Scientist: The target is an N-acetyltransferase domain-containing protein from Vibrio, possibly just one domain of it: MIAIKPTKLKDFSSLMQLDVQEEQKGFFTPFEMAYQKRSKSEAFFTIYSDDLLVGYLVIDKGFSQHAPFAKRYELELKYLMIDQRFQRQGVGSEALRKLFLYAYTINPKSTSLCATVPQSQQYAISFLDACGFINTEETTLGDNEKEWILRHPLS

The starting binder is a nanobody of 121 residues: EVQLVESGGGLVQPGRSLTLSCAASGFTVSISPMTWYRQAPGKQRELVAFIFGTLTNYADSVKGRFTISRDNAKNSIYLQMNSLRPEDTALYYCAAFIPVYPSAGKKDIYWGQGTQVTVSS

Where do they meet?

Colleague: On a largely helical site. Numbering each chain sequentially, the binder's framework and CDR2 cover target Leu9, Phe12, Ser13, Met16 and the helix carrying Glu32, Met33, Tyr35 and Gln36. CDR1 and CDR3 also meet target Met16, and CDR3 extends toward Asp19, Glu22 and Lys25. These structures, and whether an edit strengthens, weakens or preserves binding, are computed rather than measured. Each candidate is built on and compared with the best design so far, the template.

Scientist: What does F52R do? In CDR2, Phe52 lies against target Glu32, Met33 and Gln36.

Colleague: It is predicted to be very harmful, and no reliable binding arrangement emerges. Despite the nearby glutamate, this patch probably suits a flat, nonpolar ring better than a flexible, charged chain.

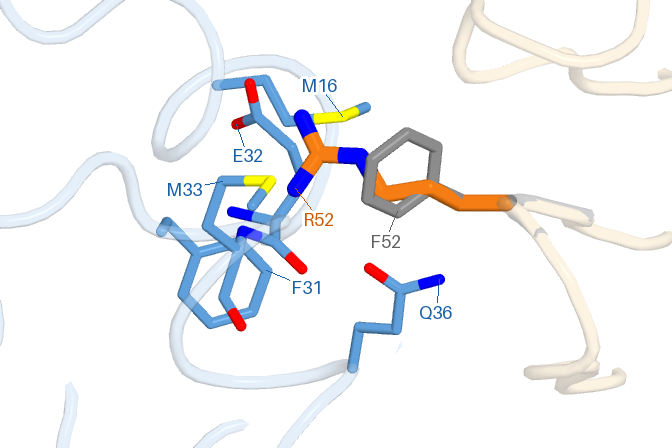
F52R overlaid on the template's pose, with the old side chain gray, the new one orange, and target Met16, Glu32, Met33 and Gln36 blue. Only one of the repeated predictions is pictured each time, with dashes for its possible hydrogen bonds; the text goes by what most predictions agree on, which may be fewer bonds.

Scientist: And P33G/F97E? Pro33 in CDR1 touches target Met16 and Glu32, while Phe97 in CDR3 touches Ser13 and Met16.

Colleague: The candidate ranks far lower and cannot be placed with confidence. Both edits remove nonpolar cover from target Met16, a plausible cause, but their effects cannot be separated.

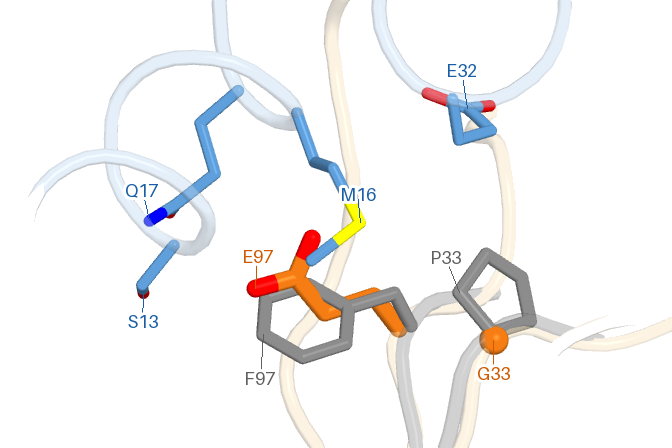
P33G/F97E overlaid on the template's pose, beside target Ser13, Met16, Gln17 and Glu32.

Scientist: F97W/G105E enlarges that ring and replaces CDR3's Gly105, which only grazes target Met16, Leu18 and Asp19. What happens?

Colleague: It comes out far behind in the prediction, with no dependable contacts to read. Tryptophan may be too bulky, or the glutamate may be repelled by target Asp19.

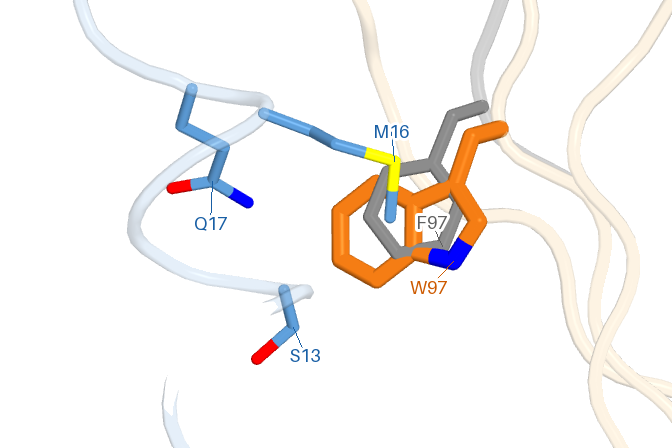
F97W with target Ser13, Met16 and Gln17.

Scientist: What about F52E/F97V, replacing the binder's rings against target Met33 and Met16?

Colleague: That is a much poorer predicted binder, and its placement is uncertain. Two aromatic surfaces disappear and a negative charge arrives near target Glu32, any of which could contribute.

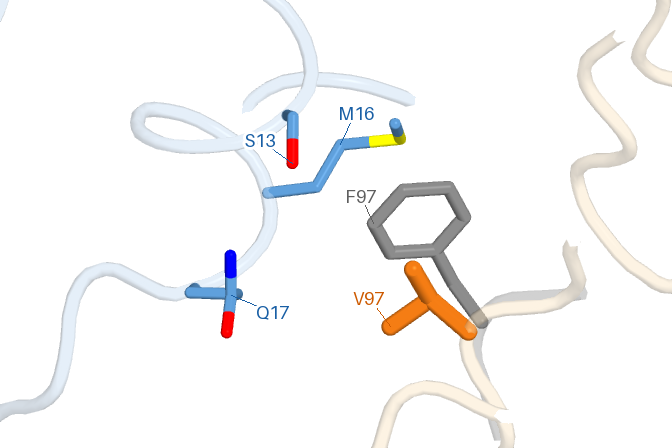
F97V overlaid on the template's pose, near target Ser13, Met16 and Gln17.

Scientist: And F97I alone, at the contact with target Ser13 and Met16?

Colleague: It is predicted to bind far more weakly, again without a convincing complex. This isolates binder position 97: being hydrophobic is apparently insufficient, and the reach and flat shape of phenylalanine likely matter.

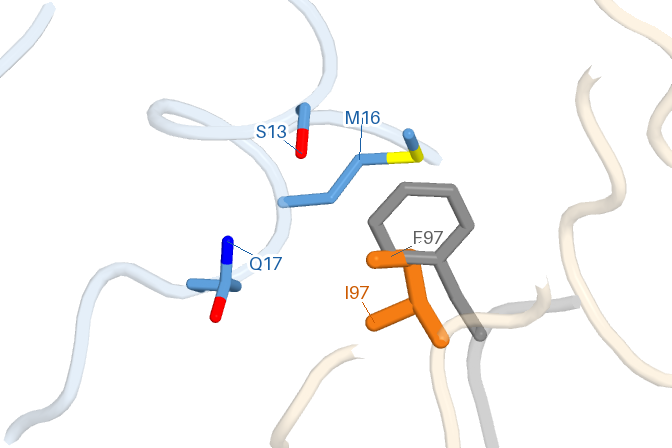
F97I beside target Ser13, Met16 and Gln17.

Scientist: F97S/G105A changes that same ring and the binder glycine skimming target Leu18 and Asp19. How does it fare?

Colleague: It ranks far lower, with no trustworthy pose, so the starting design remains the template. Losing Phe97 could account for this, which leaves the alanine's effect unknown.

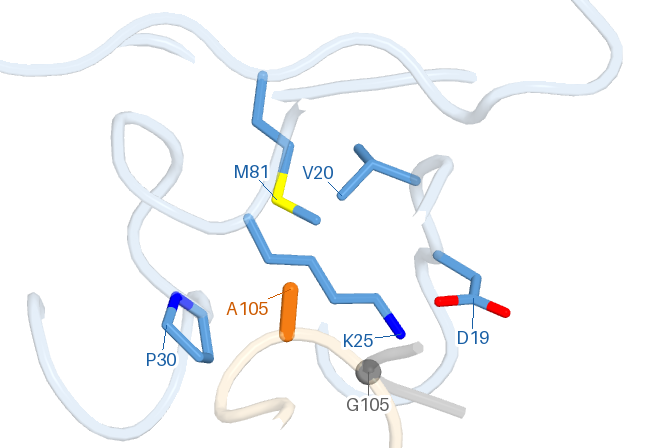
G105A with target Asp19, Val20, Lys25, Pro30 and Met81.

Scientist: What about G105F alone, where the glycine has only that light contact?

Colleague: It is predicted to be helpful and becomes the template. Binder Phe105 nestles against target Asp19, Val20, Lys25, Phe28, Thr29, Pro30 and Met81, although binder Ala104 loses its packing against Lys25. The ring probably fills a partly nonpolar hollow that glycine leaves empty.

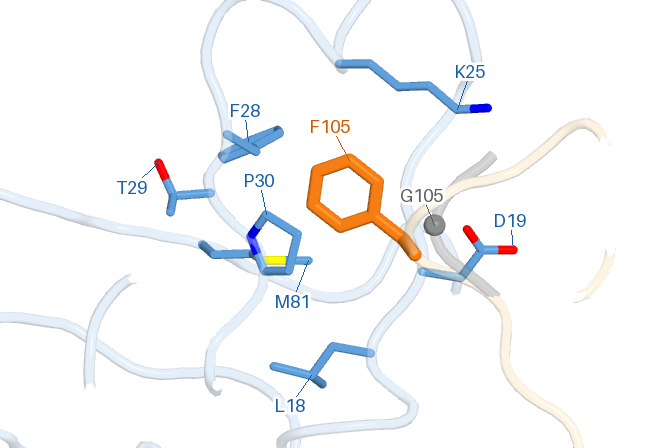
G105F among target Leu18, Asp19, Lys25, Phe28, Thr29, Pro30 and Met81.

Scientist: K106E reverses a charge in CDR3, where Lys106 rests against target Asp19. Does that matter?

Colleague: It is predicted to be harmless, but the template keeps lysine. The glutamate sits near the like charge of target Asp19, and binder Ser103 loses its hydrogen bond to that aspartate. Both changes look unfavorable, so the contacts don't explain the tie.

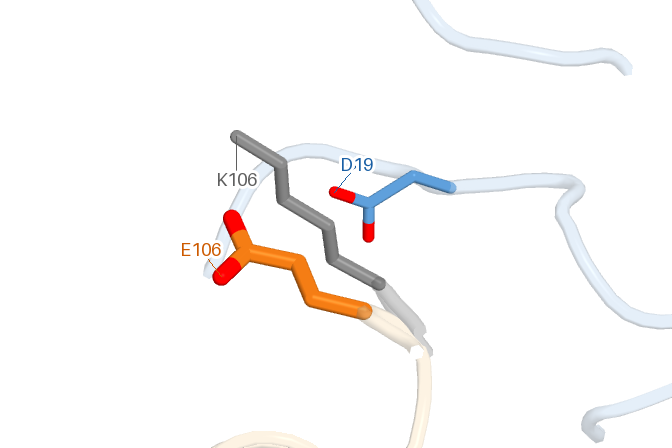
K106E beside target Asp19.

Scientist: And G53L/S103G? Gly53 in CDR2 brushes target Gln36, and Ser103 in CDR3 has that hydrogen bond to Asp19.

Colleague: The pair comes out ahead in the prediction, and both edits are carried forward. Binder Leu53 packs against target Gln36, and the Gly103 backbone hydrogen-bonds to target Lys25. Binder Tyr101 gains a hydrogen bond to target Glu22, while Phe105 lets go of Asp19. Binder Lys107 gains packing against target Glu32 but loses its side-chain bond to the Met16 backbone. Added packing or a resettled CDR3 could be responsible, and neither edit can claim the credit alone.

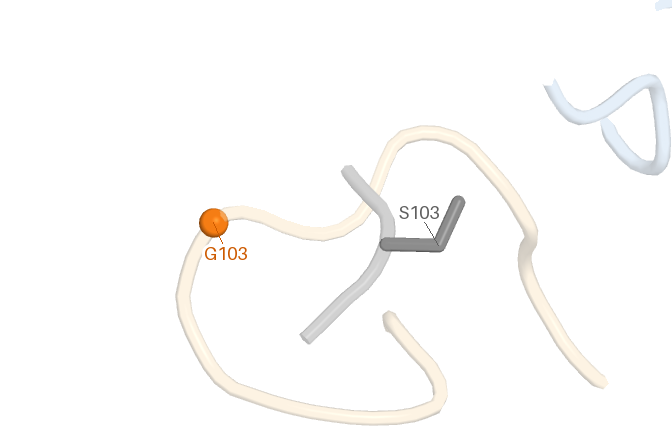
S103G with the earlier binder overlaid on the new pose, and no target residue near enough to draw.

Scientist: What does A104R do? In this template, CDR3's Ala104 hardly reaches target Lys25.

Colleague: The candidate is predicted to bind much more weakly. Arginine only skims target Glu22 and Lys25, and the bond from binder Tyr101 to Glu22 disappears. A long, charged side chain may disturb the loop while gaining no salt bridge in return.

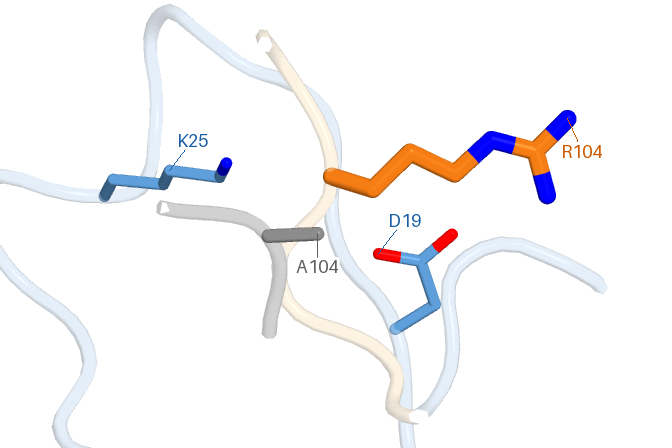
A104R with target Asp19 and Lys25.

Scientist: How about P33F, where the CDR1 proline sits against target Met16?

Colleague: It ranks lower. Binder Phe33 touches target Met16 and Glu32, but binder Phe50 trades Met16 for Leu9, and Lys107 loses its packing against Glu32. Proline's compact ring may let those neighbors sit more favorably.

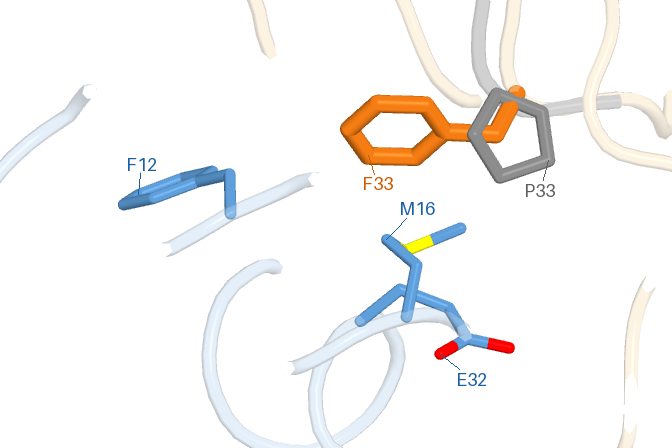
P33F near target Phe12, Met16 and Glu32.

Scientist: And K107S? Lys107 in CDR3 lies against target Met16 and Glu32, with a salt bridge to Glu32 and a backbone-to-backbone hydrogen bond with Met16.

Colleague: That edit is predicted to be harmful. Serine retains only the backbone bond, suggesting that lysine's length and positive charge are useful here.

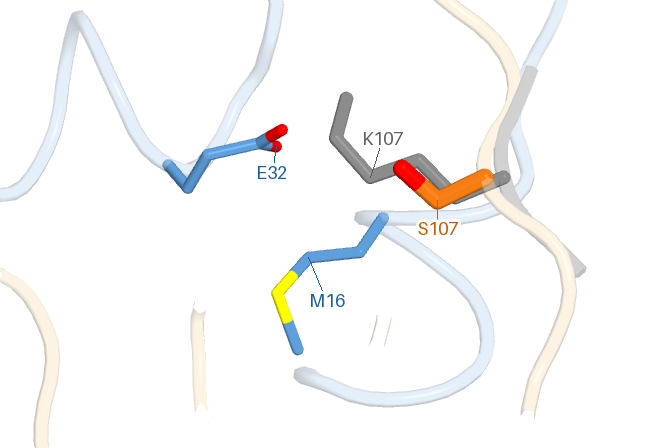
K107S with target Met16 and Glu32.

Scientist: Y101R/F105I changes two CDR3 residues, the tyrosine bonded to target Glu22 and the ring in the hollow around target Phe28. What follows?

Colleague: It ranks about level, and the template stays. Binder Arg101 forms a salt bridge with Glu22. Ile105 keeps target Val20, Lys25 and Phe28 but misses Thr29, Pro30 and Met81, while binder Phe97 picks up Gln17. Gains may offset losses, or both edits may be nearly neutral.

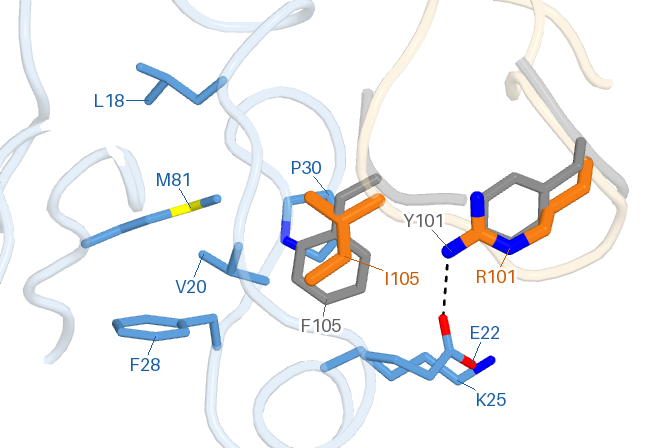
Y101R/F105I with target Val20, Glu22, Lys25, Phe28, Pro30 and Met81.

Scientist: What of T54S? Thr54 in CDR2 makes only glancing contact with target Gln36.

Colleague: It is predicted to be harmless and is not adopted. Serine has no persistent target contact, so threonine's extra methyl group probably contributes little.

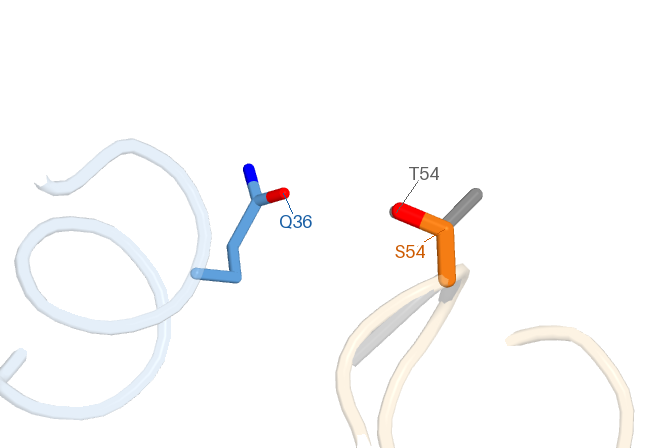
T54S beside target Gln36.

Scientist: Next door, binder Leu55 leans on target Tyr35 and Gln36. What does L55M do?

Colleague: The prediction is about even, leaving the template unchanged. Methionine keeps both contacts and also reaches target Arg38, but that extra reach seems to add little.

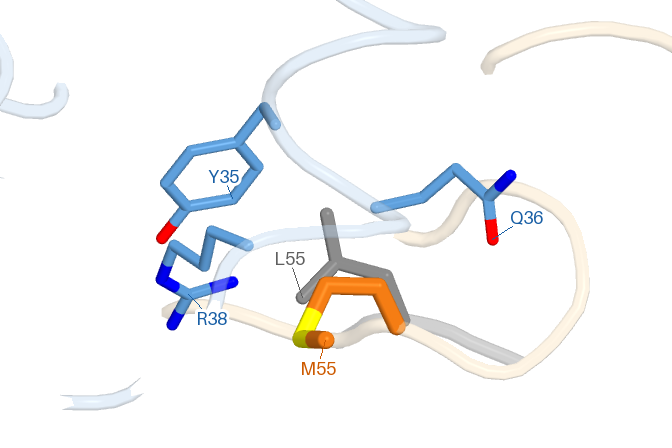
L55M with target Tyr35, Gln36 and Arg38.

Scientist: And L55H/F105Y, changing that leucine on target Tyr35 and Gln36 along with the ring in the hollow?

Colleague: It ranks about the same, and neither edit is kept. Binder His55 touches target Gln36 and hydrogen-bonds to its backbone and to Arg38, while binder Phe50 gains Tyr35. Binder Tyr105 keeps the hollow's contacts except Met81 and bonds to the backbones of target Lys25 and Phe28. The new hydrogen bonds may merely repay the cost of taking polar groups out of water.

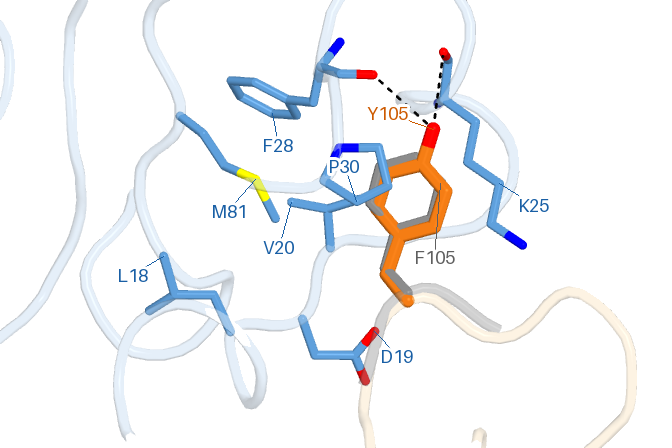
F105Y among target Val20, Lys25, Phe28, Pro30 and Met81.

Scientist: What about P33T/Y101N? The binder's proline touches target Met16, and its tyrosine bonds to Glu22.

Colleague: This is a far poorer predicted binder. Thr33 still touches Met16, but Asn101 finds no lasting partner. Binder Thr54 gains a hydrogen bond to target Gln36. As with P33F, binder Phe50 trades Met16 for Leu9 and Lys107 loses packing against Glu32. That rearrangement and the lost Glu22 bond could both matter.

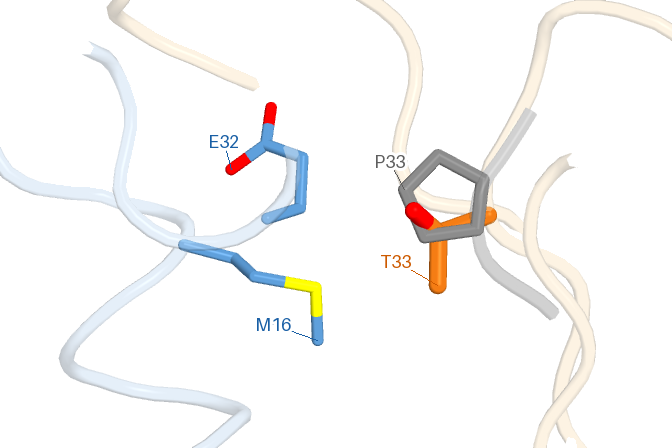
P33T beside target Met16 and Glu32.

Scientist: And L55A, shortening the binder leucine against target Tyr35 and Gln36?

Colleague: It is predicted to bind more tightly and becomes the template. Alanine keeps both contacts, and binder Phe50 gains packing against Tyr35. A small side chain may let CDR2 settle more comfortably. However, the Phe50 contact also appears with L55H/F105Y, which only ties, so it is not a full explanation.

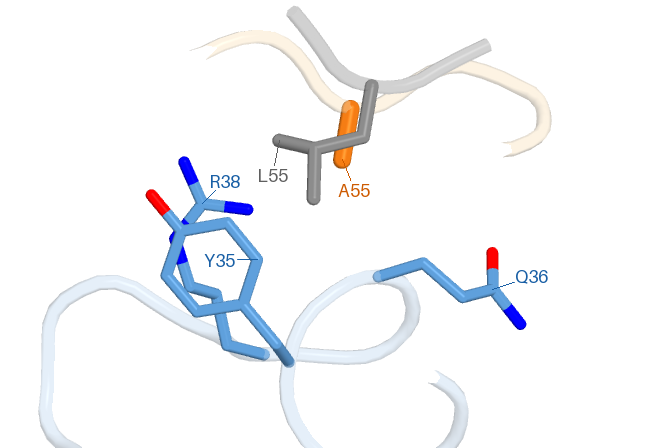
L55A with target Tyr35, Gln36 and Arg38.

Scientist: Which design is best overall?

Colleague: The one carrying G53L/L55A/S103G/G105F, which ranks far higher than the start and has a confidently predicted interface: EVQLVESGGGLVQPGRSLTLSCAASGFTVSISPMTWYRQAPGKQRELVAFIFLTATNYADSVKGRFTISRDNAKNSIYLQMNSLRPEDTALYYCAAFIPVYPGAFKKDIYWGQGTQVTVSS

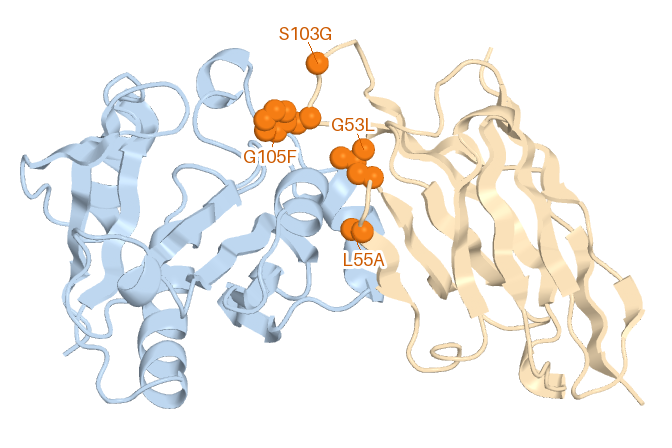
The whole final complex, with the target pale blue, the binder pale orange, and side chains that differ from the start as orange spheres.

Scientist: So what does this target want from a binder?

Colleague: The predictions favor phenylalanine at binder position 52, against target Glu32, Met33 and Gln36, and at 97, against Ser13 and Met16, with compact Pro33 alongside. Binder position 105 wants a substantial, largely nonpolar side chain in the hollow around target Phe28. Phenylalanine has the clearest support, while isoleucine and tyrosine hold level in paired edits.

They also favor binder Lys107 facing target Glu32, a long polar residue at 101 that reaches target Glu22, a small alanine at 55, and Leu53 together with Gly103. Binder Tyr37, Leu47, Phe50, Asn57 and Ile109 make further contacts, though no edit tests them, and positions 54 and 106 tolerate the changes tried.

For predicted affinity, avoid replacing binder Phe52, Phe97 or Pro33, shortening Lys107, or putting arginine at 104. Extra contacts alone are no assurance of a better predicted binder, especially when neighboring residues lose theirs.